Side-chain swaps in a minibinder directed at the quinol monooxygenase YgiN

The target was YgiN from Eubacteriales, possibly a single domain of it: MEKGSIVNNVTYTMKPGKRADFLREMRESGLLEAVRSEEGCLLYAYFIPEEDDGNLFLLEKWRDKECLSGHVANPNMAKVKAVKAKYIEETVVEKFFV

The starting design was an 87-residue minibinder: SEEEEREELLRILREILRRRQELLARSGGRRRRYIVLEPVEDEDYDYGALRRALSSFLAYLLRSRGGPEVSRYRPDDEEEDEDAFFH

The site spanned the target's β-strands, with hydrophobic residues such as Leu43, Phe47 and Phe96 flanked by charged ones. The binder's first strand paired with the target backbone around Ile48, and its second with the stretch from Thr91 to Lys95. Its two helices lay against the side chains between them. All structures and effects described here were computed, and none was measured. Each design was compared with the reference, the best design up to that point.

The first swap, F85A in the binder's C-terminal loop, was predicted to be tolerated. Phe85 had rested against the target's Lys81, and alanine still reached it, which suggested that the ring contributed little. The starting design remained the reference.

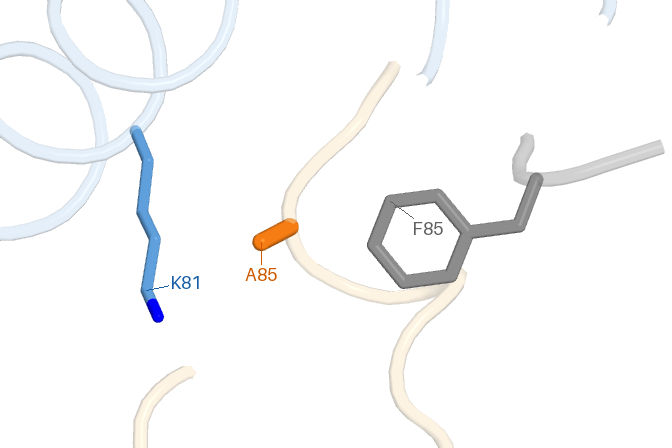
F85A beside target Lys81, with the old binder overlaid on the new pose; in the close-ups, old side chains are gray, new ones orange and target residues blue. Here and below, any dashes link polar atoms that lie close in one sampled model; the text counts only contacts that most of the models share.

Together, A53I and F85E were predicted to be advantageous. In the second helix, Ala53 had touched the target's Leu43, whereas the larger isoleucine reached Leu42 as well. Glu85 left the target's Lys81 and formed a salt bridge with its Lys95, while binder Ser56 lost a hydrogen bond to target Lys61. Either better hydrophobic coverage or the new charge pair could have been responsible. Both swaps entered the reference.

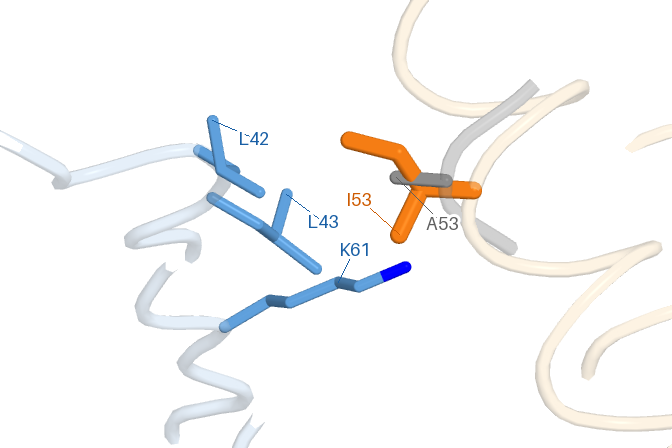
A53I with target Leu42, Leu43 and Lys61.

Y60F, further along that helix, was predicted to be tolerated. Tyr60 had lain against the target's Phe96, Phe97 and Val98 and hydrogen-bonded to the Phe97 backbone. Phenylalanine gave up the bond but kept the packing, so the hydroxyl appeared dispensable. The reference retained tyrosine.

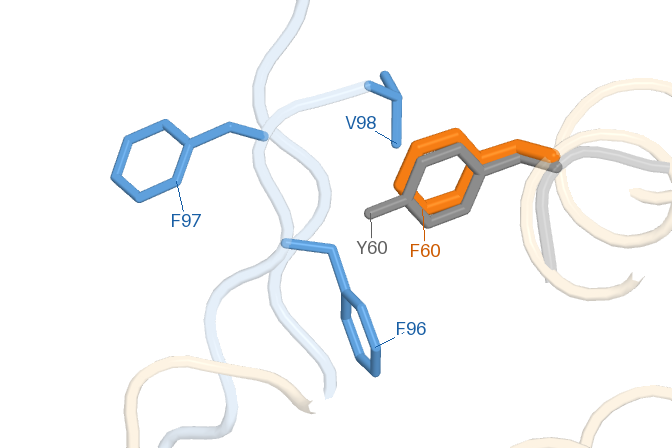
Y60F with target Phe96, Phe97 and Val98.

The prediction for P68A was that it would be damaging. Pro68, in the loop leading into the second strand, had nestled against the target's Glu94, Lys95 and Phe96. With alanine, the binder could not be placed reliably. Proline restricts the backbone as well as offering a nonpolar ring, and either property may have been missed.

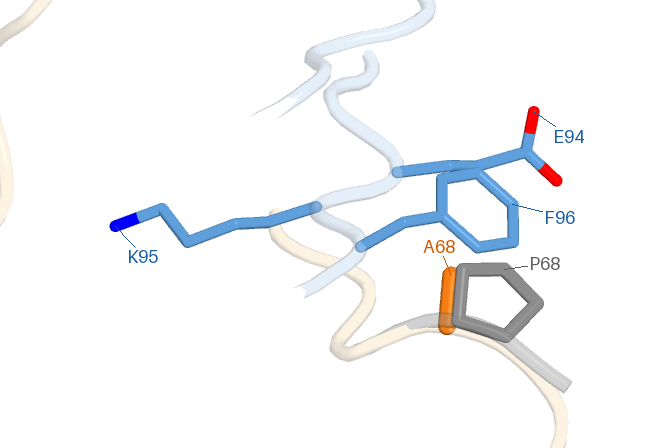
P68A with target Glu94, Lys95 and Phe96.

Y60L was predicted to be severely damaging. The tyrosine's contacts with target residues Phe96 to Val98 gave way to an uncertain binding mode. Since phenylalanine had sufficed, the likely cause was the loss of a broad, flat ring, which a branched aliphatic side chain could not imitate.

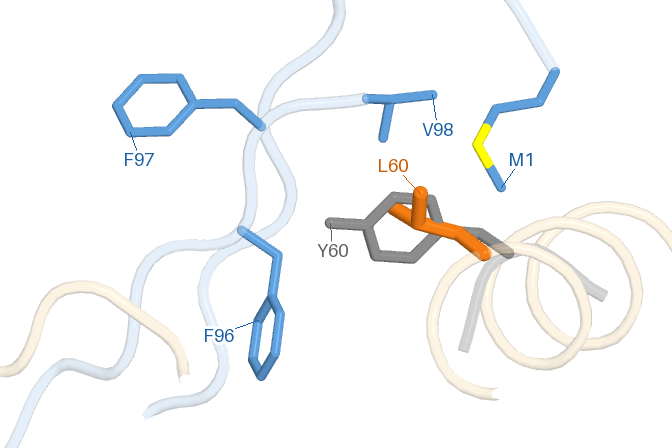
Y60L with target Met1, Phe96, Phe97 and Val98.

At the neighbouring position, L61D was predicted to be highly damaging. Leu61 had leaned on the target's Phe96, and the aspartate design had no dependable placement. A carboxylate would be costly to strip of water beside an aromatic ring, and aspartate is also a poor helix former.

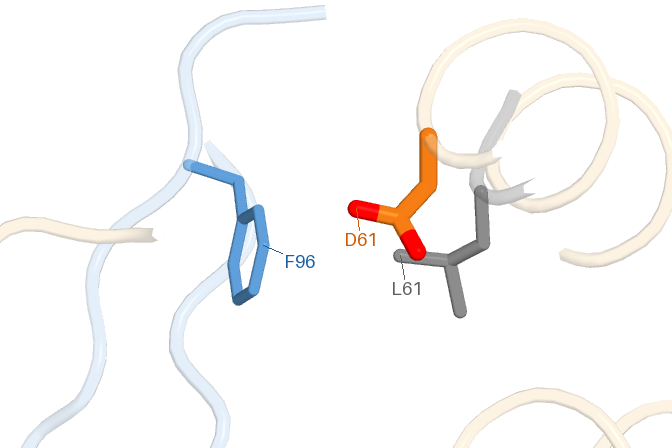
L61D with target Phe96.

I35S, in the loop before the first strand, was predicted to be advantageous. Ile35 had only grazed the target's Pro49 and Glu50, and serine made similarly faint contact with its Glu51. A small polar residue may have suited this acidic edge better, but the contacts did not explain the gain; binder Glu38 even moved close to the like-charged target Glu50. This design became the reference.

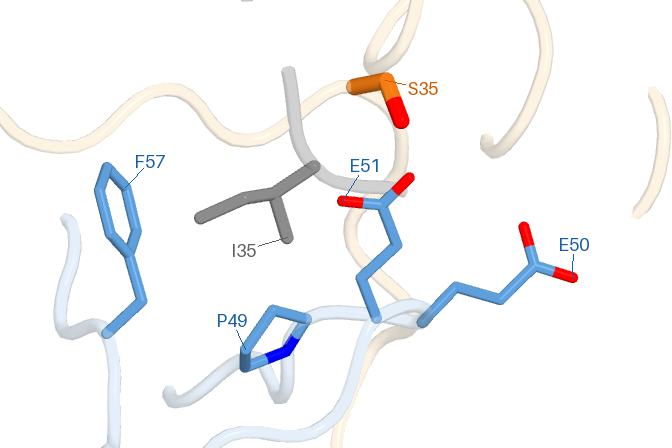
I35S with target Pro49, Glu50, Glu51 and Phe57.

For F57K, the predicted effect was strongly damaging. The binder's Phe57 had projected from the second helix onto the target's Val7, Phe96 and Val98. With lysine, no trustworthy complex emerged, presumably because a flexible, charged chain could not replace a ring in such hydrophobic surroundings.

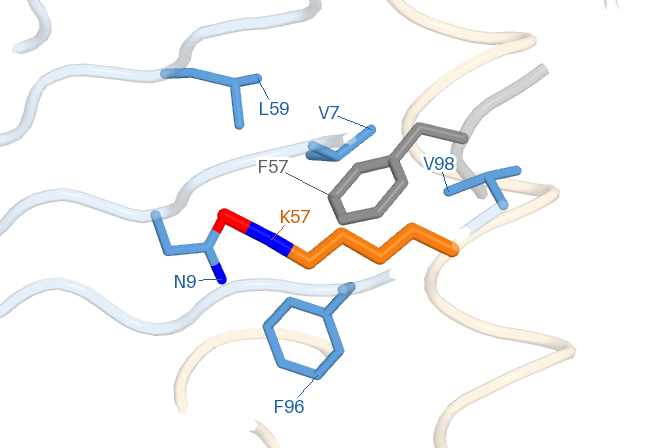
F57K with target Val7, Asn9, Leu59, Phe96 and Val98.

Combining L13M with P68E was predicted to be very damaging. Leu13, in the first helix, had contacted the target's Phe47, and Pro68 its residues Glu94 to Phe96, but the new design's position was unresolved. Glutamate both removed the proline and introduced negative charge near target Glu94, making it the likelier cause, although the methionine's share could not be separated.

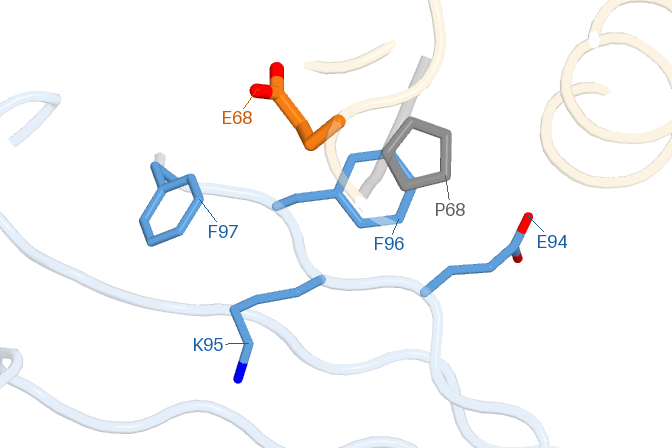
P68E with target Glu94, Lys95, Phe96 and Phe97.

L54Y, in the second helix, was predicted to be heavily damaging. Leu54 had made only marginal contact with the target's Leu59, yet tyrosine left the binding mode in doubt. The bulkier ring may have crowded the interface or disturbed the binder's own core.

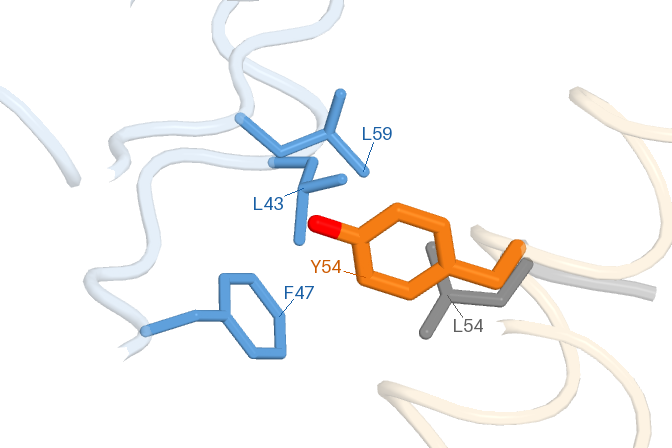
L54Y overlaid on the earlier design's pose, with target Leu43, Phe47 and Leu59.

The single swap P68T was predicted to be severely damaging. Where proline had fitted against the target's Glu94, Lys95 and Phe96, threonine yielded no reliable arrangement. Taken with the alanine result, this pointed to a need for proline's particular shape or rigidity.

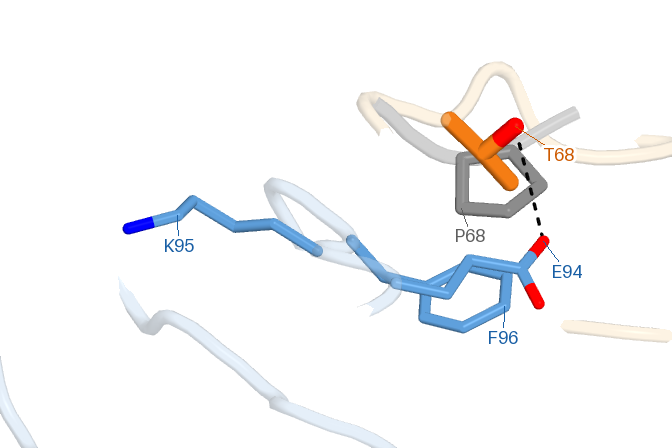
P68T with target Glu94, Lys95 and Phe96.

V36G, just before the first strand, was predicted to be strongly advantageous. Val36 had touched the target's Glu50 and formed a backbone hydrogen bond with it, and glycine kept the bond. Elsewhere, binder Arg14 gained a salt bridge to Glu50, and binder Tyr34 settled against the target's Glu51 and Asp53. Removing the branched side chain probably gave the loop the room or freedom to fit this edge. The swap was carried into the reference.

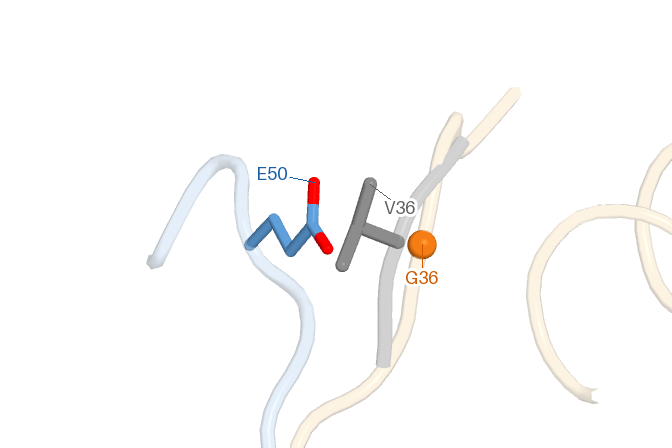
V36G with target Glu50.

A design carrying both Y34I and H87F was predicted to be tolerated. The loop residue Tyr34 had contacted the target's Pro49, Glu51, Asp53 and Phe57, with hydrogen bonds to Asp53 and Asn55; isoleucine kept only Pro49 and Phe57. At the C-terminus, His87 had lacked a stable partner, while phenylalanine reached target residues including Leu68, Met77 and Val93. Contacts along the first strand also thinned. Gains and losses might have cancelled, or neither might have mattered much, and the reference stood.

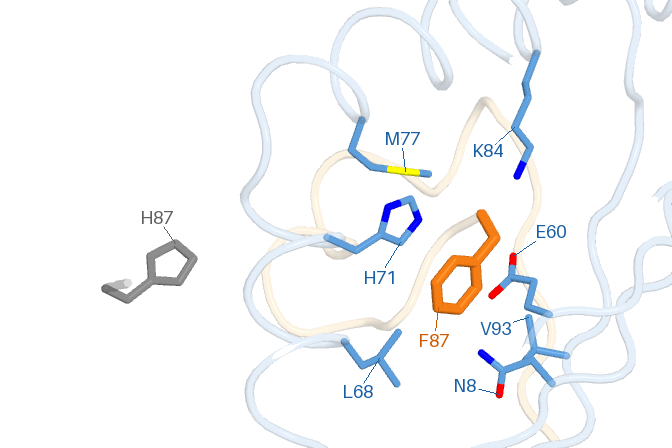
H87F with target Asn8, Glu60, Leu68, His71, Met77, Lys84 and Val93, the old binder overlaid on the new pose.

On its own, H87F was predicted to be tolerated. In place of the unengaged histidine, phenylalanine touched the target's Leu68 and hydrogen-bonded through its backbone to target Tyr12 and Lys84. These partners differed partly from those in the previous design, suggesting a mobile tail whose contacts added little. The swap was not adopted.

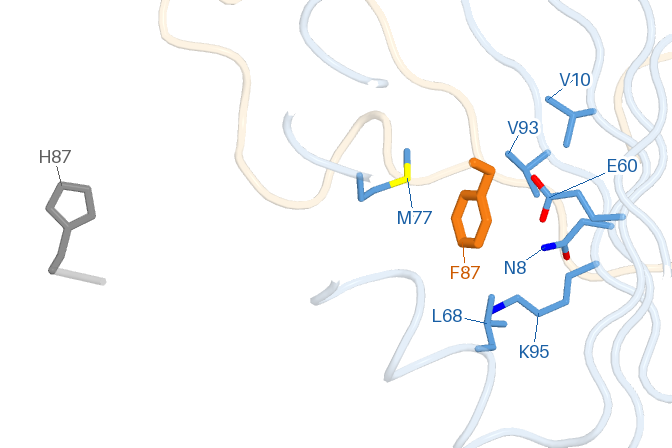
H87F amid target residues including Val10, Leu68 and Met77, the old binder overlaid on the new pose.

Also in the tail, E85A was predicted to be tolerated. Glu85 no longer held a persistent target contact in the reference, and alanine made a backbone hydrogen bond to the target's Lys84. Glutamate was retained, but its dispensability here hinted, without proving, that Ile53 had supplied the earlier joint gain.

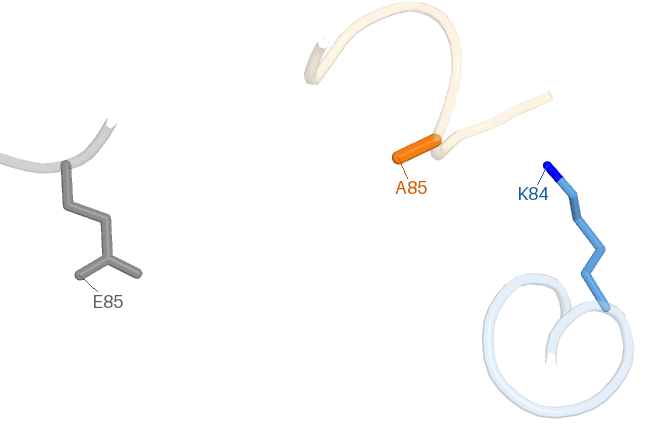
E85A with target Lys84, the old binder overlaid on the new pose.

The prediction for L10R, in the first helix, was that it would be tolerated. Neither leucine nor arginine engaged the target consistently, which probably explained why so large a chemical change went unnoticed. Leucine stayed.

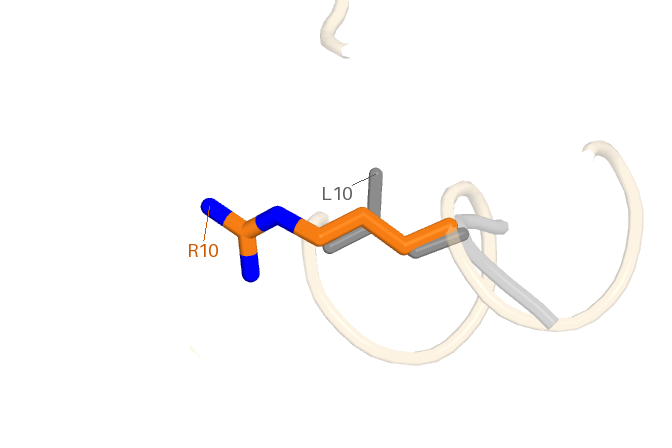
L10R, with no target residue near enough to be drawn.

Y34I alone was predicted to be tolerated. Isoleucine preserved the tyrosine's contacts with the target's Pro49 and Phe57 but lost those with Glu51, Asp53 and Asn55, and binder Arg32 lost its salt bridge to Asp53. The nonpolar contacts seemed sufficient, perhaps because exposed polar interactions compete with water. The reference was unchanged.

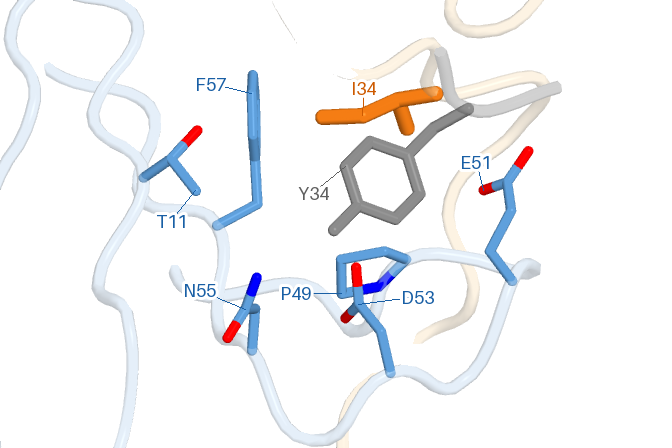
Y34I with target Thr11, Pro49, Glu51, Asp53, Asn55 and Phe57.

The best design overall therefore carried I35S, V36G, A53I and F85E. It was predicted to be far better than the start, with a confidently modelled interface. Its sequence was: SEEEEREELLRILREILRRRQELLARSGGRRRRYSGLEPVEDEDYDYGALRRILSSFLAYLLRSRGGPEVSRYRPDDEEEDEDAEFH

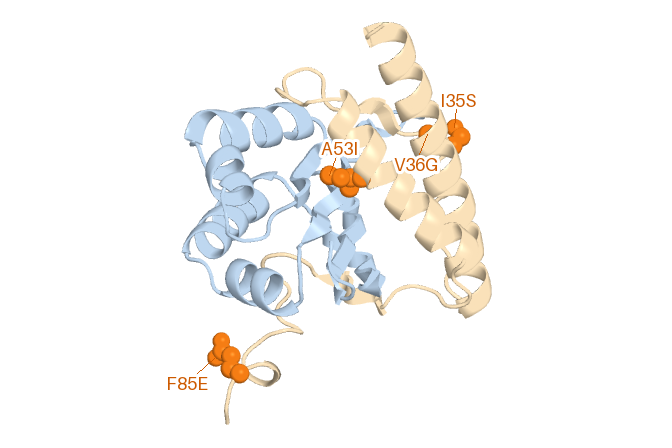
The final complex, with the target pale blue, the binder pale orange and side chains that differ from the start as orange spheres.

For this target, the predictions favored close hydrophobic coverage of the patch around its Phe96, within a frame of paired strands. On the binder, that meant phenylalanine at 57, an aromatic ring at 60, leucine at 61 and proline at 68. They disfavored charge at 57 or 61, leucine at 60, every tested replacement of Pro68, and the bulk of tyrosine at 54. Isoleucine at 53 appeared suited to the target's Leu43, although it was never tested alone.

Beside the target's acidic Glu50 and Glu51, the predictions favored small residues, serine at binder position 35 and especially glycine at 36, over branched hydrophobic ones. Binder positions 10, 34, 85 and 87 accepted the swaps tried, and additional contacts from the tail brought no predicted benefit on their own.